Target, the flagellar assembly factor FliW from Campylobacter jejuni: MTLAVKCPILGFEETKNMEFSTIDEVFVRLKSLDGKDFSFVLINPYLIRPDYEFDIPTYYQELLSLTPESNMKIFNIVAIAKSIEESTVNFLAPVVINLDNNTMVQVILDTVNYPDFFQADQIANYIKK

Starting binder, a 113-residue nanobody (VHH): DVQLQASGGGSVQAGGSLRLSCVASQNISPNGPMGWYRQVPGSQRERVALIREGITNYAGSVEGRFTISRDNAKNSIYLQMNNLKPEDSAVYYCRAVLLGSYWGQGTQVTVSS

The two are predicted to dock like this:
């Protein structure tokens, strides 16, 4: 499905539309439809970090027209390494999708308010036993 | 703005059970994260339970004893508290996590020895 980008993505500011698709039960893809040619692999963060908790700043809520009734999804960008365990997740910049109006933003969280969130946090930290 | 009202508190003897309810003034998305928190006077609020997309998380001190659930038809979340201990005594609050930090009035739970 096609999502409208409501706030410029850092480094990809010309991209206004992205194609969302499911890879499997854990991962999804966002592919650019305009601007530079690129894609993101994203993870449902609650599968590896069930205590992942933040508030969406009001500015982004307004851009997405979010209400408590909104059908929204949260995903986090994964930087793929040679193994999934060494791959990293950006917990400081979640992607928020409003499925009711097919809009998306990348939210930039404040490190002062979220000192345990890192932009490159290894997946191994959440799955090794 | 969504208003959240917690209820169902009361006094109970240790080992007893209580079920807290949290009713939202507007519909809450079934995928939206909701949580229960508690606070003893003079202490910081602590997360007790979180539910998102059917995935639950509990504080270690309550795991196995408390169960969070959601009823989308009633715009409600619940906290089933079993085998209550005196250290569970607190004011309990519910919260819609992603859409702001509104902490309406809580409900008092008091567990006596």
């Amino acid at each position: 499905m096609t999502l409208a980008v409501k706030c410029p993505i850092l480094g990809f500011e010309e991209t206004k539309n992205m194609e969302f698709s499911t890879i499997d039960e854990v991962f999804v893809r966002l592919k650019s439809l305009d601007g530079k040619d690129f894609s993101f692999v994203l993870i449902n963060p609650y599968l590896i970090r069930p205590d992942y908790e933040f508030d969406i700043p009001t500015y982004y809520q307004e851009l997405l027209s979010l209400t408590p009734e909104s059908n929204m999804k949260i995903f986090n960008i994964v930087a793929i390494a040679k193994s999934i365990e060494e791959s990293t997740v950006n917990f400081l910049a979640p992607v928020v999708i409003n499925l009711d109006n097919n809009t998306m933003v990348q939210v930039i969280l404040d490190t002062v308010n979220y000192p345990d969130f890192f932009q490159a946090d290894q997946i191994a930290n959440y799955i090794k036993k | 703005d969504v208003q959240l009202q917690a209820s169902g508190g009361g006094s109970v003897q240790a080992g007893g059970s209580l079920r807290l309810s949290c009713v939202a003034s507007q519909n809450i998305s079934p995928n939206g994260p909701m949580g229960w928190y508690r606070q003893v006077p003079g202490s910081q609020r602590e997360r007790v339970a979180l539910i998102r997309e059917g995935i639950t998380n509990y504080a270690g001190s309550v795991e196995g004893r408390f169960t969070i659930s959601r009823d989308n038809a009633k715009n409600s979340i619940y906290l089933q508290m079993n085998n209550l201990k005196p250290e569970d005594s607190a004011v309990y609050y519910c919260r819609a996590v992603l859409l702001g930090s509104y902490w309406g009035q809580g409900t008092q739970v008091t567990v006596s020895s």

Residues are numbered sequentially along each chain, without an antibody numbering scheme. The site on FliW was mostly loop. One stretch ran from P50 to I56 and included the acidic D51, E53 and D55, while another ran from L66 to N71 and led into a strand carrying M72 and K73. Beside them lay N44 and the helical residues Y46, L47 and Q61.

In the starting complex, the binder's CDR1 lay along the target's P68 to N71, and CDR2 reached Y46, P50 and K73. CDR3 paired its R95 with the target's E53 and D55 and laid its L98 and L99 against largely nonpolar surface. The binder's framework residues Y37 and R47 also met the acidic stretch. All structures and outcomes here were computed predictions, with nothing measured at the bench. Each mutant was built on, and compared with, the best design up to that point, which I call the working design.

R52I, in CDR2, was predicted to improve binding. The arginine had packed against the target's Y46, and the isoleucine did the same, while the binder's L99 lost its contact with the target's P68. Arginine had no salt bridge here, so a likely reading is that a compact hydrocarbon could cover the aromatic ring without the cost of partly burying a charge. R52I went into the working design.

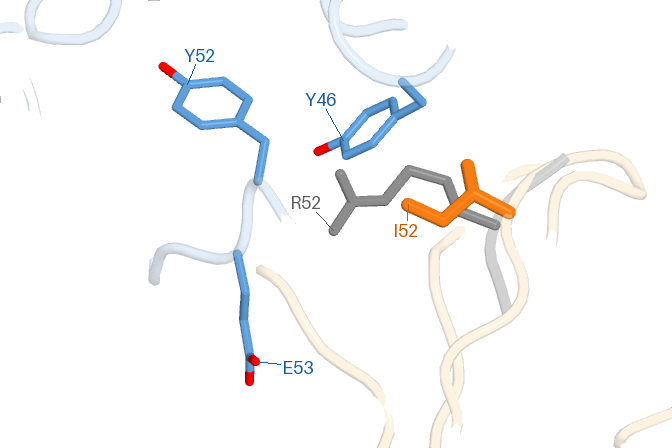
R52I near the target's Y46, Y52 and E53, with the old side chain in gray, the new one in orange and target residues in blue. Here and below, any dashes link polar atoms that lie close in one sampled model; the description keeps to bonds found in a majority of the models.

P33K/E53D, spanning CDR1 and CDR2, was expected to enhance affinity. The binder's P33 had rested on the target's M72. Lysine instead hydrogen-bonded to the backbone of the target's P50 and Y52 and formed a salt bridge with the target's E53. The binder's own E53 had by then only grazed the target's K73, whereas the shorter aspartate made a salt bridge with it.

Elsewhere, the binder's N31, L98 and L99 gained packing on the target's K73, P68 and T67, respectively, and framework Y37 and R47 lost their side-chain pairings with the acidic stretch. Each new residue faced an opposite charge, which plausibly outweighed those losses, but the credit could not be divided between them. Both were carried forward.

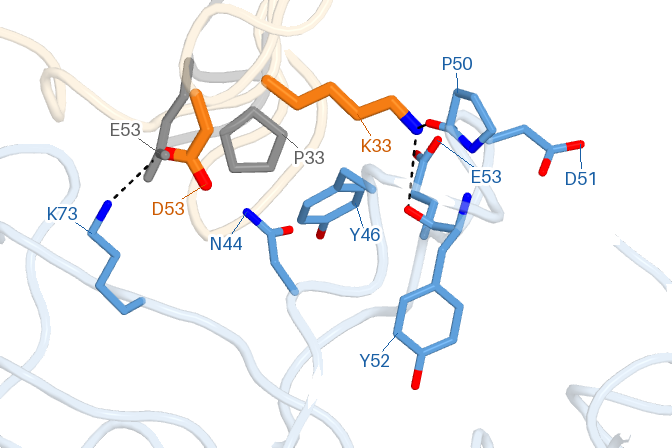
P33K/E53D with the target's N44, Y46, P50 to E53, and K73.

L99Y, in CDR3, was predicted to diminish binding sharply. Leucine had packed on the target's Q61, L66 and T67. Tyrosine kept these, extended to I56 and P68, and made hydrogen bonds through its backbone to I56 and Q61. The binder's Q26 also came to lie on the target's P68. The contacts alone did not explain the loss, and they showed that touching more of the target was no guarantee of a better design. Leucine stayed.

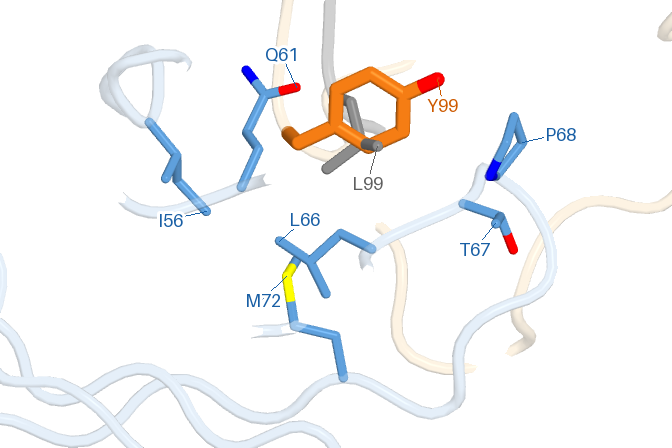
L99Y among the target's I56, Q61, L66, T67, P68 and M72.

The neighboring mutation L98I was expected to leave affinity about the same. Both isomers packed on the target's P68. The binder's D53 picked up a hydrogen bond to the target's N44, and its L99 touched P68 again, with no net benefit. Either branched aliphatic side chain apparently suited this proline contact, and the working design kept L98.

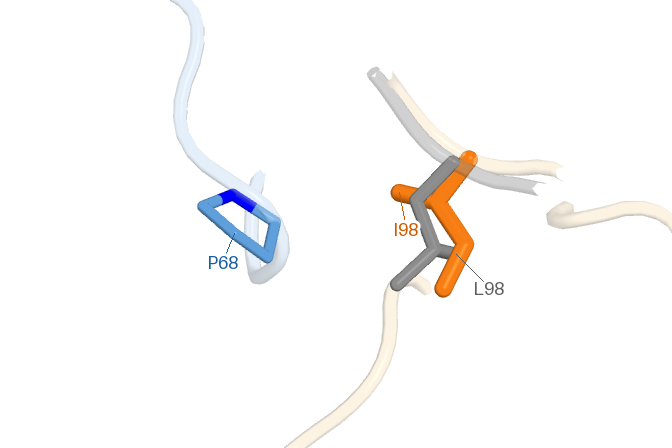
L98I next to the target's P68.

The D53N mutant was expected to be a much weaker binder. The binder's aspartate had formed a salt bridge with the target's K73. With asparagine, the complex could not be modelled reliably, so there were no new contacts to interpret. Because asparagine is nearly the same size and shape but neutral, the negative charge was probably what mattered. D53 was retained.

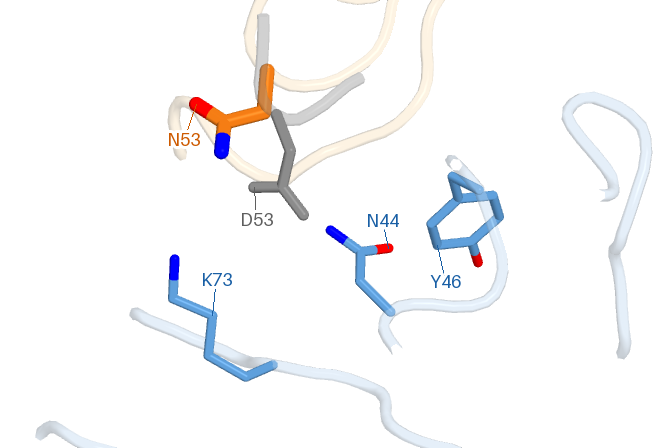
D53N with the target's N44, Y46 and K73.

L50R, in CDR2, was predicted to impair binding. Leucine had only brushed the target's P50, and arginine hydrogen-bonded to that residue's backbone. However, the binder's K33 lost its own bond to the same backbone, and its V97 came off the target's E53. New hydrogen bonds from the binder's N31 to the target's M72 backbone, and from its D53 to the target's N44, did not compensate. The arginine may have competed with K33 while crowding another positive charge into the same area. It was dropped.

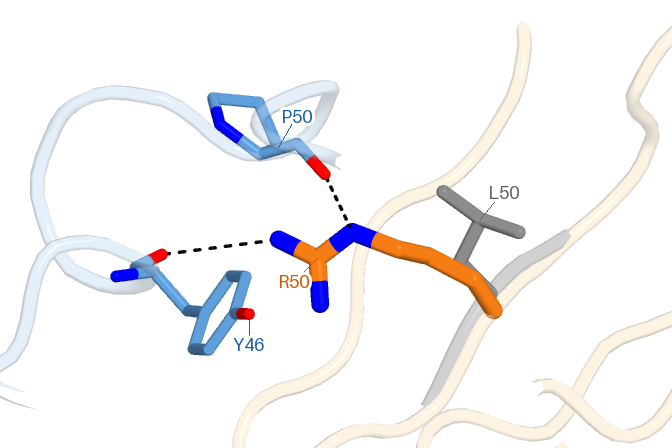
L50R beside the target's Y46 and P50.

I55K, also in CDR2, was expected to reduce affinity. Isoleucine and lysine both packed on the target's L47, and the only other change was added packing of the binder's K33 on the target's E53. Lysine can offer its hydrocarbon stem to a leucine, but its charged tip found no partner, which probably made it the poorer match for this nonpolar spot. I55 remained.

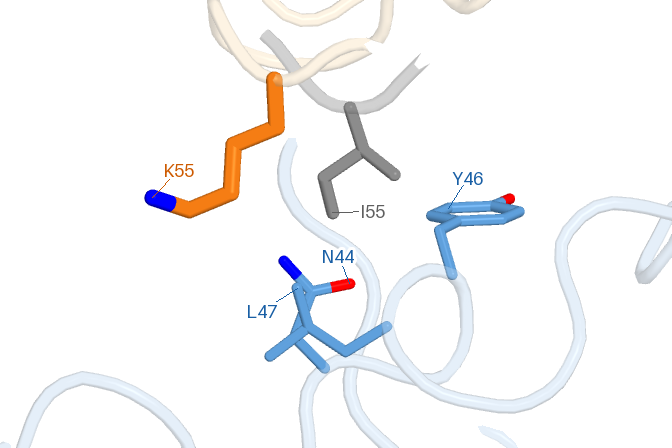
I55K near the target's N44, Y46 and L47.

The reversion I52R was predicted to diminish binding. Arginine packed on the target's Y46, as isoleucine had, and added a hydrogen bond to it. The binder's N31 also bonded to the target's M72 backbone, and its L99 touched the target's P68. Even so, isoleucine had now been preferred over arginine in two backgrounds, suggesting that nonpolar cover for Y46 was worth more than a hydrogen bond from a charged group. The working design held on to I52.

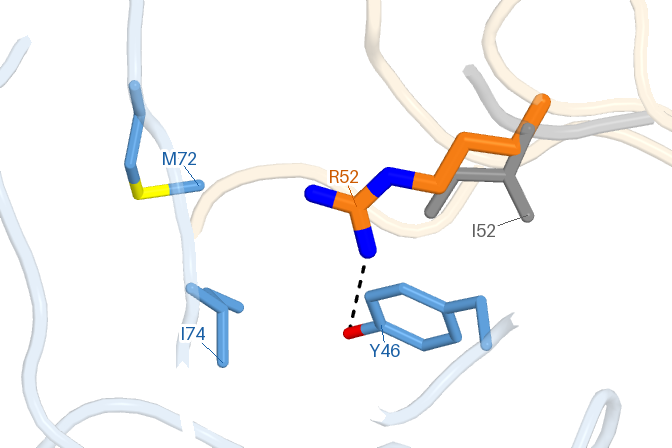
I52R with the target's Y46, M72 and I74.

V97H, in CDR3, was predicted to boost binding. Valine had packed against the target's E53. Histidine preserved that packing and added a hydrogen bond to the target's D55, with no changes elsewhere. An imidazole ring offers both a flat packing surface and an NH that can donate to a carboxylate, which likely suited this acidic stretch better than plain hydrocarbon did. H97 joined the working design.

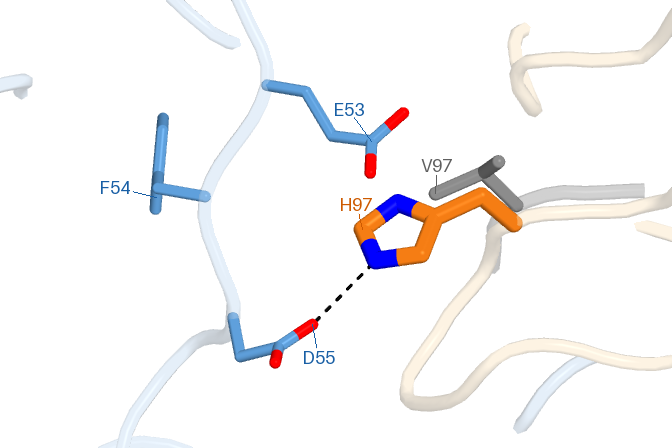
V97H alongside the target's E53, F54 and D55.

In the H97 background, L99Y was expected to give a weaker binder. Tyrosine again kept leucine's contacts with the target's Q61, L66 and T67, added packing on I56 and P68, and made a backbone-to-backbone hydrogen bond with I56. The penalty was smaller than before. The larger ring may have fitted awkwardly, although the contacts did not show how. L99 was kept.

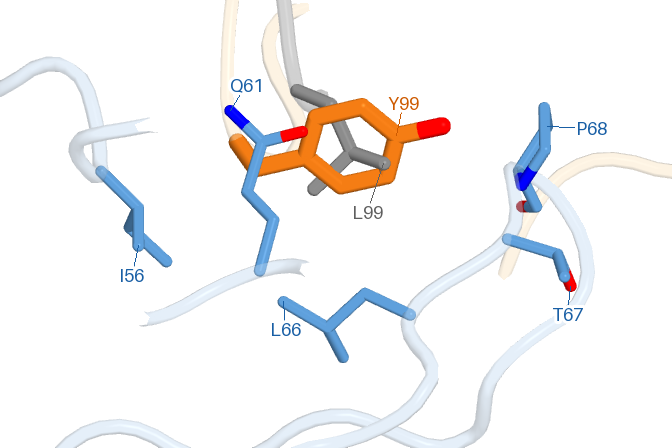
L99Y against the target's I56, Q61 and L66 to P68.

N31H/K33S, both in CDR1, was predicted to impair binding severely. The binder's N31 had hydrogen-bonded to the target's N71 and packed on K73. Histidine bonded to the M72 backbone instead and packed on M72 and K73. Serine at 33 still touched and hydrogen-bonded to the target's E53, but it lacked lysine's salt bridge and its bond to the target's Y52 backbone.

The binder's D53 also lost its salt bridge with the target's K73. There were gains, with the binder's R47 and L50 meeting the target's D51 and its H97 bonding to the target's E53. Losing the charge pairs on both sides probably outweighed them, though neither mutation could be blamed individually. Both were discarded.

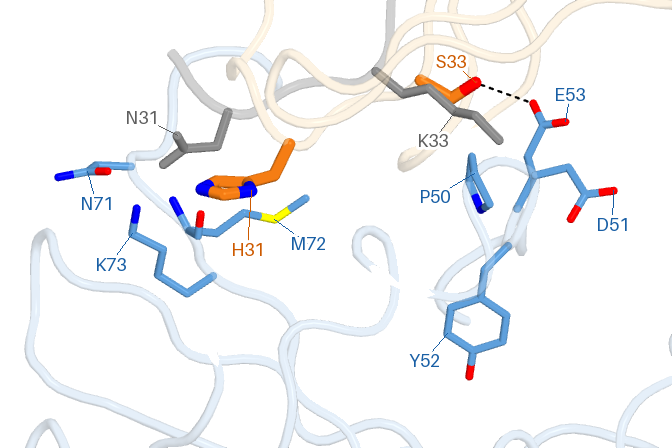
N31H/K33S with the target's P50 to E53 and N71 to K73.

The I28V/N57D mutant was expected to be a stronger binder. In CDR1, isoleucine had made only glancing contact with the target's P68, and valine was similarly marginal against P68 and E69. In CDR2, aspartate packed on the target's P50 just as asparagine had. These nearly unchanged contacts did not account for the gain or reveal which mutation produced it. The pair entered the working design together.

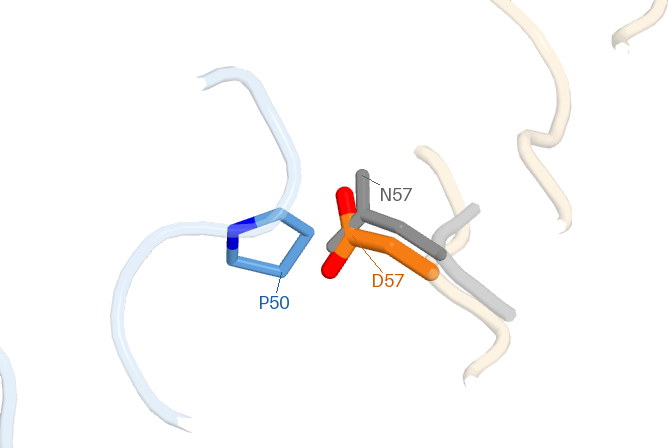
N57D next to the target's P50.

S29W/I52Y was expected to reduce affinity greatly. The binder's S29 had tied CDR1 to the target through hydrogen bonds with the backbone of P68 and S70, whereas tryptophan found no stable contact. Tyrosine at binder position 52 still packed on the target's Y46. The binder's K33 lost its salt bridge with the target's E53 and packed on Y46, its D53 lost a hydrogen bond to the target's N44, and its L99 gained contact with the target's P68.

A bulky indole may have been unable to sit where serine approached the backbone so closely, but the tyrosine could also have disturbed the interface. Neither mutation was adopted.

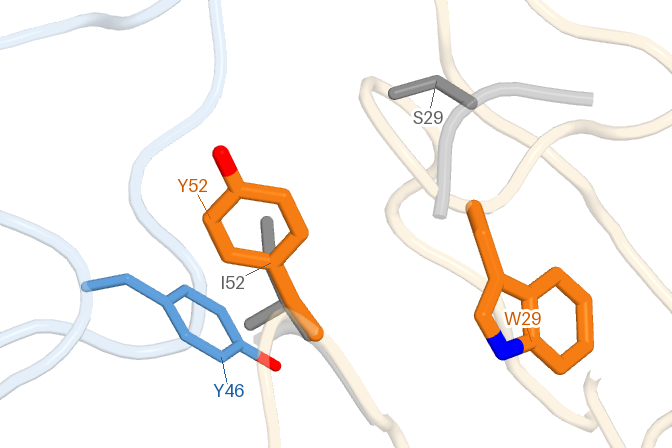
S29W/I52Y with the target's Y46, showing the old binder superimposed on the new pose.

L99Y/G100R, in CDR3, was predicted to leave binding essentially unchanged. Tyrosine once more added the target's I56 and P68 to leucine's packing partners and bonded to the I56 backbone. Glycine had made no consistent contact, and arginine only skimmed the target's D55. A positive charge near that acid might have offset the tyrosine's earlier penalty, but the background had also gained I28V/N57D, so the effect could not be assigned to R100. The working design stayed as it was.

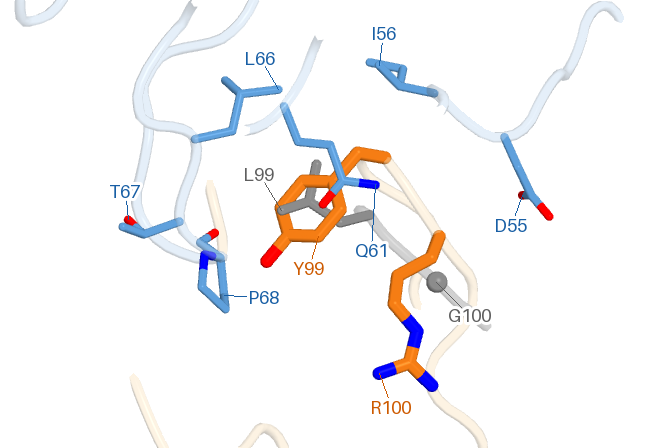
L99Y/G100R with the target's D55, I56, Q61 and L66 to P68.

N31T, in CDR1, was expected to make little difference to affinity. Threonine preserved asparagine's hydrogen bond to the target's M72 backbone and its packing on K73, but lost the bond to N71. The binder's D53 also lost its bond to the target's N44. Those missing hydrogen bonds therefore appeared dispensable in this setting. With no advantage to threonine, N31 was retained.

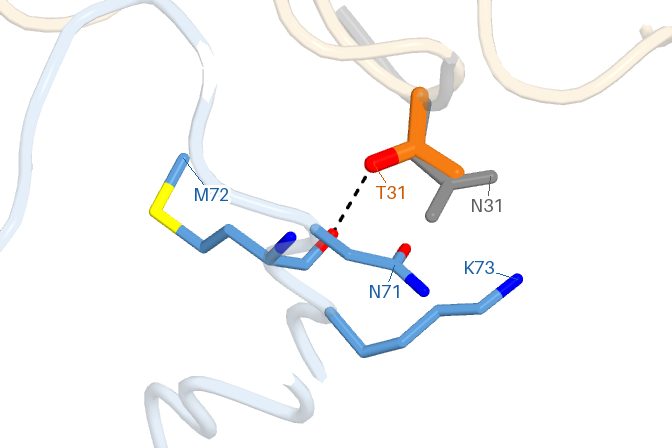
N31T beside the target's N71, M72 and K73.

The best design overall carried I28V/P33K/R52I/E53D/N57D/V97H. It was predicted to bind far better than the starting nanobody, although confidence in its modelled interface was only moderate.

Final sequence: DVQLQASGGGSVQAGGSLRLSCVASQNVSPNGKMGWYRQVPGSQRERVALIIDGITDYAGSVEGRFTISRDNAKNSIYLQMNNLKPEDSAVYYCRAHLLGSYWGQGTQVTVSS

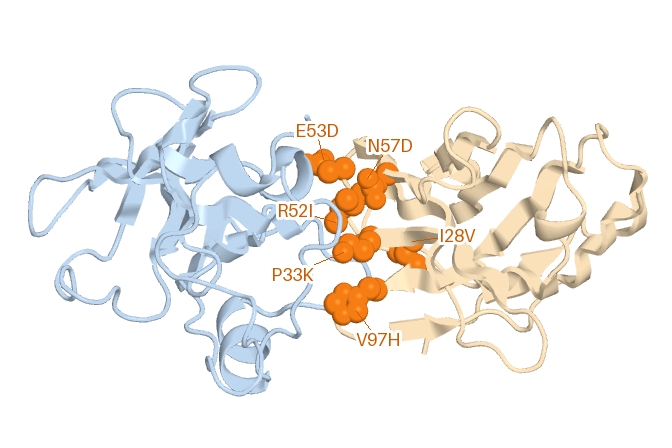
The whole final complex, with the target in pale blue, the binder in pale orange and side chains that differ from the start as orange spheres.

For this face of FliW, the predictions favored matched charges flanked by aliphatic packing. The clearest preference was for an acid at binder position 53, opposite the target's K73. The target's E53 and D55 were best served by the binder's K33 and R95, which paired with E53, and by H97, which packed on E53 and hydrogen-bonded to D55. The target's Y46 and L47 favored isoleucine at binder positions 52 and 55. Leucine or isoleucine at 98 suited the target's P68, and leucine at 99 suited the Q61, L66 and T67 patch. In CDR1, the best design kept a small serine at 29 against the target's backbone, while 31 accepted asparagine or threonine. V28 and D57 were favored as a pair, for unclear reasons.

The predictions argued against neutralizing the binder's D53, putting long basic side chains at 50, 52 or 55, introducing tyrosine alone at 99, and making the paired changes N31H/K33S or S29W/I52Y. Extra contacts often came with no predicted gain, especially when an existing salt bridge was lost along the way.